Q: A lone tryptophan sits among the mostly helical residues of this site on Intraflagellar transport protein 56, from Ecdysozoa.

The target sequence is: MTTGRQCMASTFFLMKQFEDVLLYLSSVKTYFPNDDAFNFNYAQAKAATGAYAEAEETFLLIQSEKVRSDYVYLSWLARCYIMNRKARLAWELYLKMETSAESFSLLQVIANDCYKMGQFYYSAKAFDVLERLDPNPEYWEGKRGACIGLFQMIIANLEPK

The starting minibinder, 63 residues long, is: MKKYDKNAKVVAKVPNEGSDSETEYYFDITDKEEYKEFMDLLKEQKDSKRPPIFVILEFLEEN

The two are predicted to dock like this:
């Protein structure tokens, strides 16, 4: 019923389920050496269980251009980059996309995930573009919040204590 | 996305034998029976040498 509370509970259950998926995939990985389809599944399971460094590495093994241009791949890789404190690389993925509904969705991922991670510069950049593409008050509010967060971080770094 | 785009869902894309098409199977893996069906699907495809591709649909955001 409550959207945010149920999303957290579902995420926790999903993590538990994908831990089992990850264990299974690990047990059979030798049957699929250098298999892009297998690695796609494997990387998702790693990301879903919070192993973002390993997930990033596994996504980057994928060679198929069809997979690498697919939104599911790009959104996962962007999220992995952001969780690994590489927000700039996630932004570069967005910049390579043609303007579309999918590139808009990736902007939303960057804006929100960077905000949660305290990567306020890239969060503000993403919210700024979102607001210009769709004048929604929530994007303006998100941009304002990210700018405030960035300012606070700058002030904290300039005060030695 | 509609009433359940925020729920944990997964789709498995299974190549159809003898065809260039694939079949999509949707699972709410927070339900124990559907989770078992999803895991059984993954384990079955090991023997076919072509793993299904799955996509975690709920992934994008827990705000």
């Amino acid at each position: 019923m409550t959207t945010g509370r149920q999303c957290m509970a579902s995420t926790f259950f999903l993590m538990k389920q994908f831990e089992d998926v990850l264990l299974y995939l690990s047990s059979v990985k030798t049957y699929f050496p250098n298999d892009d389809a297998f690695n796609f599944n494997y990387a998702q399971a790693k990301a879903a269980t919070g192993a973002y460094a390993e997930a990033e590495e596994t996504f980057l093994l994928i060679q198929s251009e069809k997979v690498r241009s697919d939104y599911v791949y790009l959104s996962w890789l962007a999220r992995c980059y952001i969780m690994n404190r590489k927000a700039r690389l996630a932004w570069e993925l967005y910049l390579k996309m043609e303007t579309s509904a999918e590139s808009f969705s990736l902007l939303q991922v960057i804006a929100n995930d960077c905000y949660k991670m305290g990567q306020f510069y890239y969060s503000a950049k993403a919210f700024d573009v979102l607001e210009r593409l769709d004048p929604n008050p929530e994007y303006w509010e998100g941009k304002r919040g990210a700018c405030i967060g960035l300012f606070q971080m700058i002030i904290a770094n300039l005060e030695p204590k | 996305m509609k009433k359940y785009d925020k729920n944990a869902k997964v789709v498995a894309k299974v190549p159809n034998e003898g065809s260039d098409s694939e079949t999509e199977y949707y699972f709410d893996i927070t339900d124990k029976e559907e989770y078992k069906e999803f895991m059984d699907l993954l384990k079955e495809q090991k023997d076919s040498k072509r793993p299904p591709i799955f996509v975690i649909l709920e992934f994008l955001e827990e705000n």

How do the two meet?

A: Every structure and every change in binding here is a computational prediction, not an observation. That tryptophan, the target's W76, touches binder I56 and F59. The binder's third strand, which includes F54 and I56, makes backbone hydrogen bonds to target N41 and Q44, while its first helix lies along target V21, Y24, V28 and Y31.

Q: Substitutions are all in the binder. How does the candidate Y35W+F54L+E62K fare?

A: It underperforms the start badly in silico, and no reliable pose emerges. Binder Y35 had hydrogen-bonded to target D20, and F54 had rested against target V21, L25, N41 and Q44. Leucine may fill that space poorly, but the substitutions cannot be judged separately.

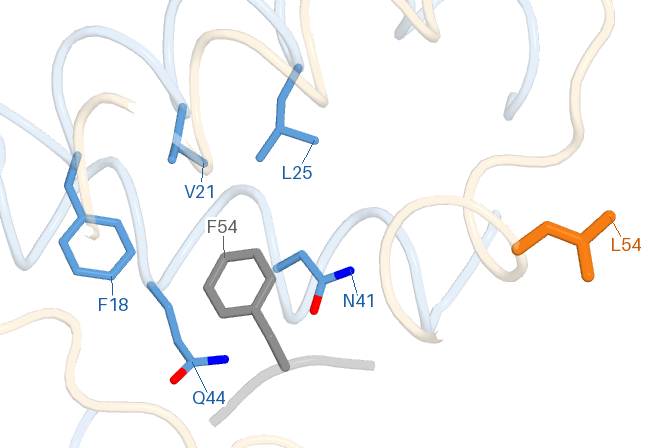
F54L overlaid on the earlier pose near target V21, L25, N41 and Q44, with the old side chain gray, the new one orange and target residues blue. The close-ups each come from a single predicted structure, whose polar contacts are dashed; only those that persist from model to model count as bonds in the text.

Q: What about I29Q+F54L+E62A?

A: This also underperforms heavily in silico, with its placement uncertain. Binder I29 had covered target L14 and F18, an oily patch ill suited to polar glutamine. F54L appears again, which makes it a suspect without proving anything.

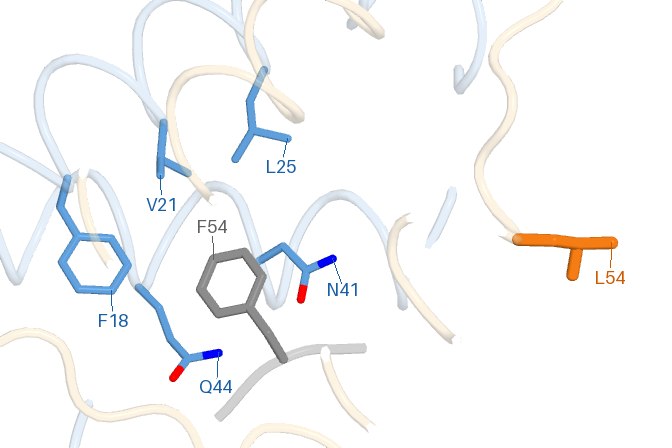
F54L overlaid on the earlier pose beside target F18, V21 and L25.

Q: And Y35Q+K46M+I56Q?

A: In silico it underperforms by a wide margin and finds no dependable pose. Binder I56 had nestled against target F18, Q44 and W76, and K46 against target V28 and Y31. Polar glutamines replacing both a ring and a branched hydrocarbon plausibly cost nonpolar contact.

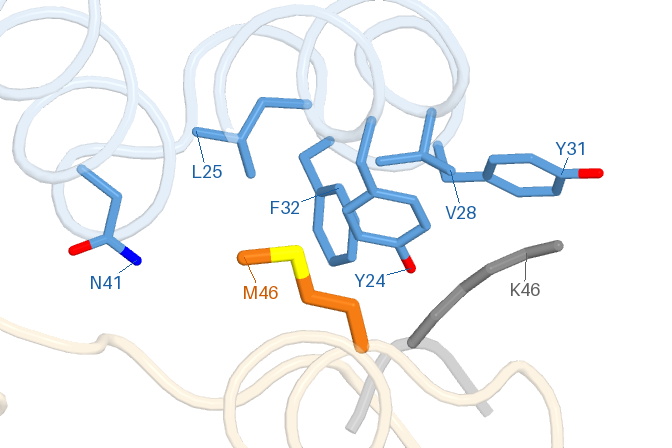
K46M overlaid on the earlier pose near target V28, Y31 and F32.

Q: What happens with M39I+V55G?

A: The candidate severely underperforms in silico, leaving no trustworthy complex to inspect. Binder M39 had reached target V21 and Y24, and V55 had met target V72. Isoleucine is shorter and stiffer than methionine, while glycine removes a side chain and may loosen the strand.

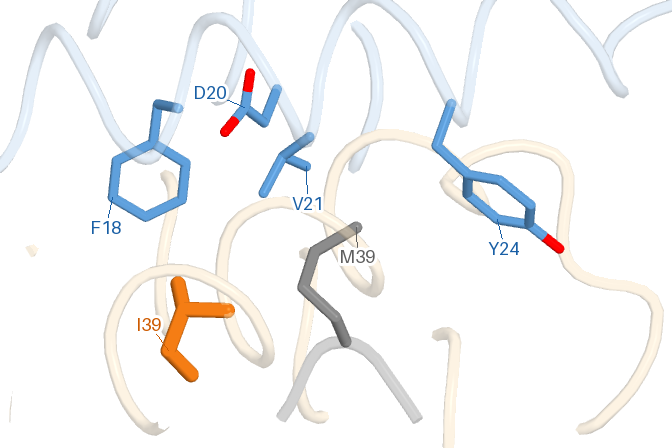
M39I overlaid on the earlier pose near target V21 and Y24.

Q: How does A8L+Y35A+L42S compare?

A: It greatly underperforms the start in silico, and its pose is unresolved. Binder A8 had no persistent target contact, and L42 only grazed target V21 and Y24. Alanine at 35 removes the ring that met target Q17 and D20, though disruption of the binder's own fold could also contribute.

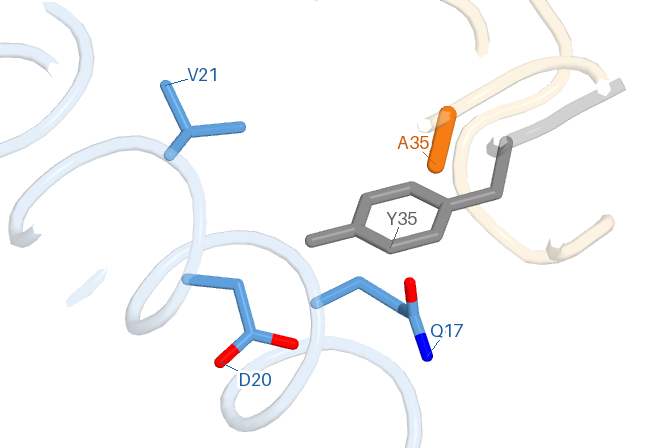
Y35A beside target Q17, D20 and V21.

Q: What does I56F+E61Y do?

A: It underperforms sharply in silico. Binder F56 keeps target F18 and the backbone bond to Q44, but exchanges W76 for A45. Binder M39 loses target V21 and Y24, and F54 loses V21, as binder F38 and L42 move in. Position 61 stays off the interface, so the bulky ring at 56 is the likelier disturbance.

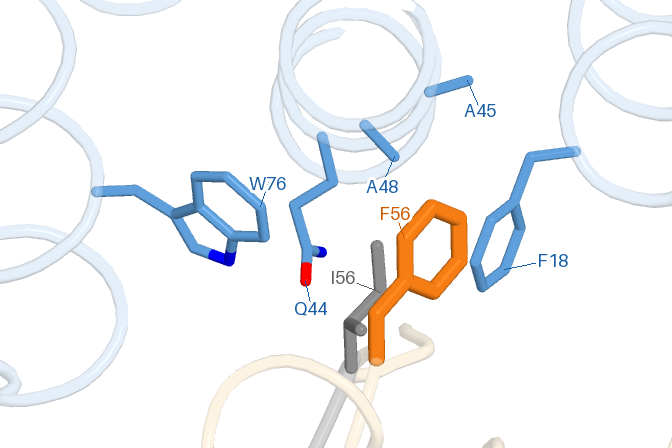
I56F among target F18, Q44, A45 and W76.

Q: And I29H+P51F?

A: It underperforms drastically in silico, with no convincing pose. Histidine brings polarity to where binder I29 met target L14 and F18. Phenylalanine replaces the rigid loop proline that touched target F32. Either substitution could be responsible.

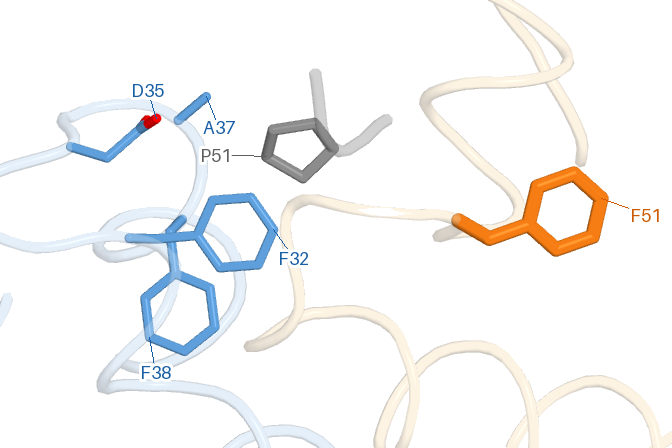
P51F overlaid on the earlier pose near target F32, A37 and F38.

Q: How about Y35F+V55I?

A: This candidate outperforms the start in silico and becomes the best design so far. Binder F35 gives up the hydrogen bond to target D20 but lies against Q17, D20 and V21, so the hydroxyl seems dispensable. Binder I55 still meets target V72, with a slightly larger side chain. Nearby, binder I29 gains a backbone bond to target Q17, and T30 reaches L14. Both substitutions carry forward, and neither can claim the gain alone.

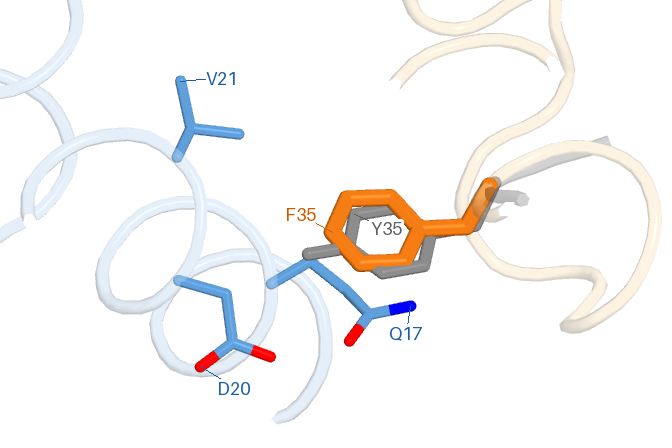
Y35F beside target Q17, D20 and V21.

Q: On that background, what does K46E+F54H+N63R do?

A: It underperforms the best design so far by a long way in silico. The binder shifts, and its H54 abandons the hollow around target V21 and L25, along with the backbone bonds to N41 and Q44, for target F32 and D35. Binder E46 leaves target V28 and Y31 to hydrogen-bond with Y24, while R63 stays clear. The new polar bonds apparently fail to make up for the original seating.

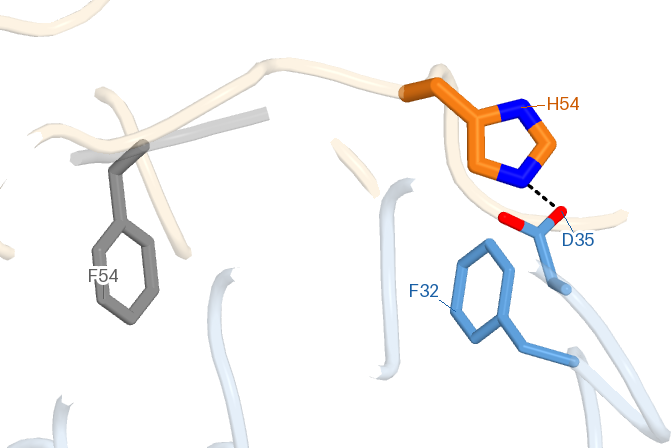
F54H near target F32 and D35, with the old binder overlaid on the new pose.

Q: What about L42A+E58T+F59H?

A: In silico, it underperforms markedly. The pose moves, and binder H59 only brushes target W76, where phenylalanine had engaged S75, W76 and R79. Binder T58 trades target L14 for bonds to Q44 and W76, A42 drifts away from V21 and Y24, and M39 and F54 both lose V21. Reduced hydrophobic bulk may be what unseats the binder.

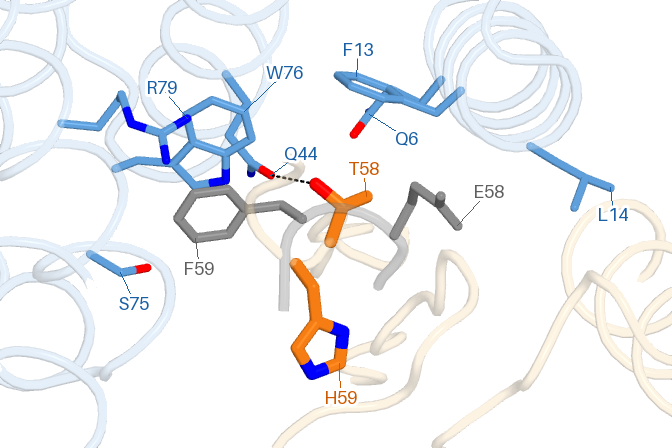
F59H and E58T near target L14, Q44, S75, W76 and R79.

Q: And I29L+E58D+E62D?

A: It performs about the same in silico, so the best design so far stays. Binder L29 retains target F18 and the backbone bond to Q17 but lets go of L14. The shorter D58 also loses L14, and position 62 remains out of contact. Those two contacts with target L14 appear to be expendable.

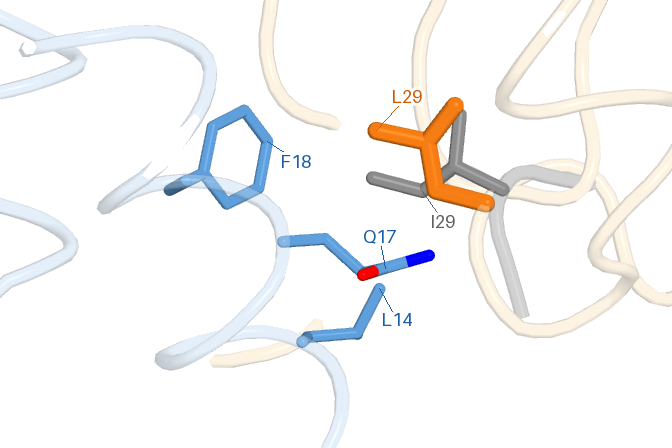
I29L beside target L14, Q17 and F18.

Q: How does K46F+R50K fare?

A: The pair underperforms in silico. Binder F46 leaves target V28 and Y31 for Y24, L25, F32 and F38, while position 50 has no lasting contact before or after. A ring among aromatic neighbors looks chemically reasonable, so the contacts do not readily explain the drop.

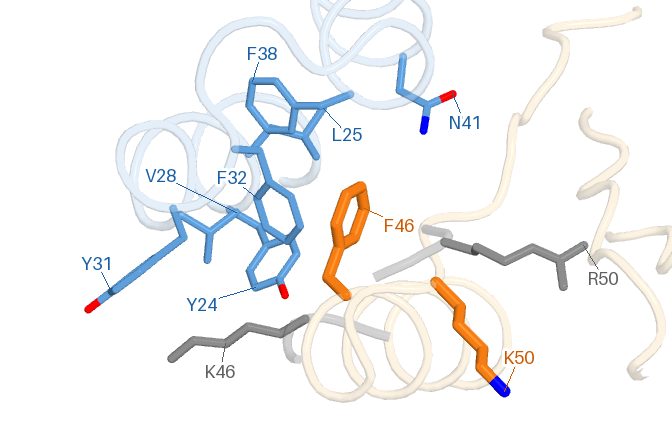
K46F and R50K near target Y24, V28, Y31 and F32.

Q: What comes of F35W+I56V?

A: It underperforms the best design so far in silico. Binder W35 exchanges target D20 for F18, and the smaller V56 keeps its backbone bond to target Q44 but no longer packs against it. Binder I29 loses target F18, and K9 and T30 lose L14, despite some new contacts elsewhere. The larger ring may crowd its neighbors, or valine may underfill its spot.

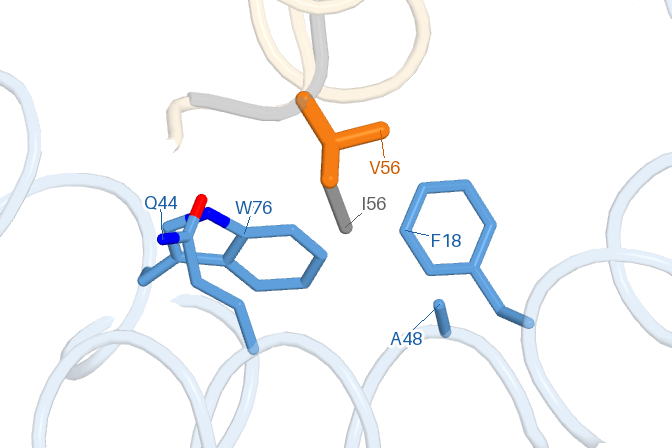
I56V among target F18, Q44 and W76.

Q: And K46F+P51M+E62D?

A: It outperforms in silico, and all three substitutions enter the new best design so far. Binder M51 reaches target L25, F32, A37 and F38, where proline touched only F32. Binder F46 now holds target V28 and Y31 and adds F32, K49 gains Y31, and D62 stays away from the target. K46F underperformed alongside R50K, so context seems to matter. Flexible methionine may fill the nonpolar recess and leave the ring facing Y31, though no candidate tests P51M alone.

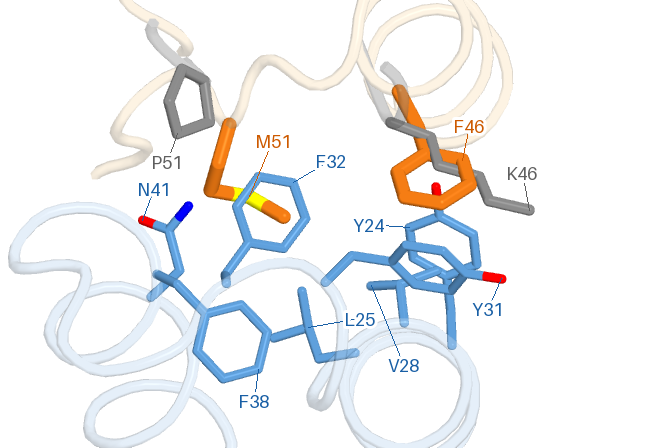
P51M and K46F among target L25, V28, Y31, F32 and F38.

Q: From there, what does R50M+I53D+D62Q do?

A: It falls far behind, underperforming in silico. Binder I53 had rested on target A37 and F40, whereas D53 merely skims A37 and N41. Binder M50 grazes target F32 as arginine did, and Q62 just reaches target R79. Putting a charge against a nonpolar surface is the most plausible cost.

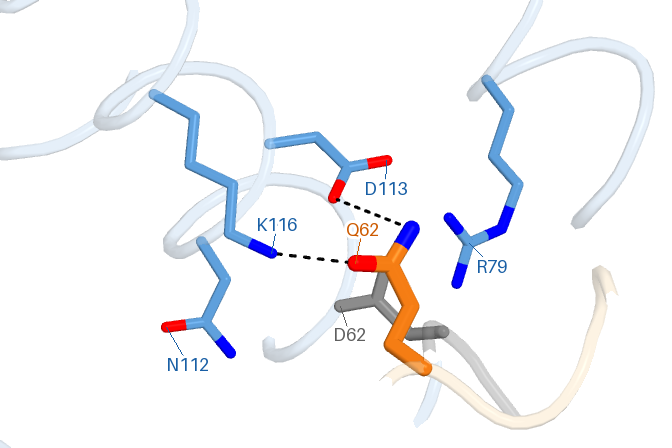
D62Q near target R79, N112, D113 and K116.

Q: What about K6I+F54H+I56M?

A: It underperforms steeply in silico and has no credible pose. Binder K6 had no regular target contact, but F54 and I56 had packed against the target and bonded through their backbones to N41 and Q44. Altering both may undermine that strand's fit.

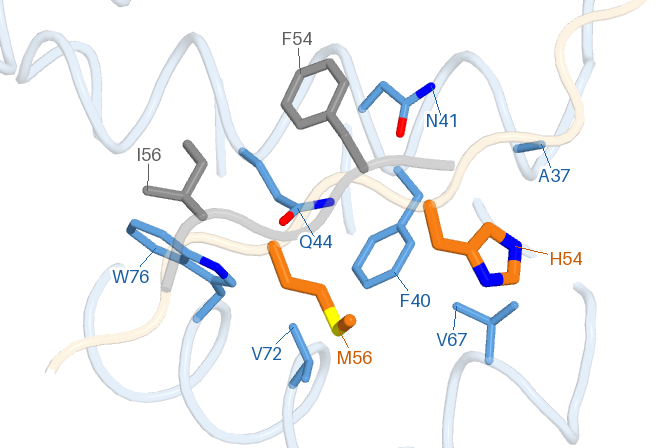
F54H and I56M near target N41, Q44 and W76.

Q: Which design comes out best overall?

A: The one carrying Y35F+K46F+P51M+V55I+E62D, which far outperforms the start in silico and has a confidently predicted interface.

Its sequence is: MKKYDKNAKVVAKVPNEGSDSETEYYFDITDKEEFKEFMDLLKEQFDSKRMPIFIILEFLEDN

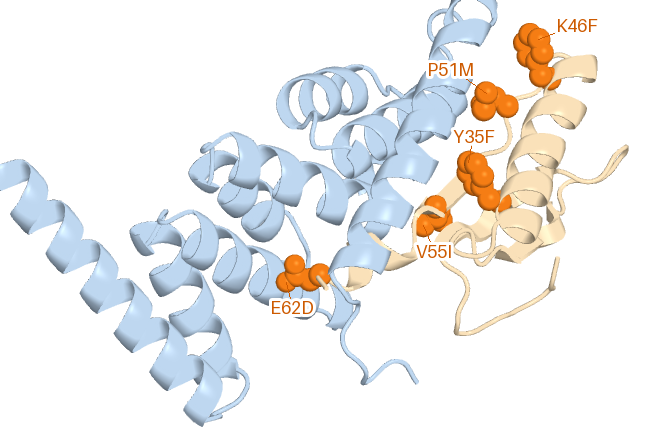
The final complex, with the target pale blue, the binder pale orange and side chains that differ from the start as orange spheres.

Q: What does this target want from a binder?

A: The predictions favor a hydrophobic strand held by backbone bonds to target N41 and Q44. Along it, they favor binder I53 on target A37 and F40, F54 on V21 and L25, I55 on V72, and I56 between F18 and W76. Every candidate changing position 54 or 56 underperforms, although always with other substitutions present.

Around that strand, the favored binder has isoleucine or leucine at 29 against target F18, phenylalanine at 35 by target Q17 and V21, methionine at 39 on target V21 and Y24, and phenylalanine at 59 on target W76. Binder F46 and M51 together cover the aromatic patch around target Y31, F32 and F38, while position 62 appears to tolerate either acidic residue.

The predictions argue against polar or charged side chains at binder 29, 53, 54, 56 and 59, glycine at 55, and tryptophan or a small residue at 35. They favor nonpolar side chains that fit while preserving the strand's backbone bonds, over extra bulk or new hydrogen bonds that come with a shifted pose.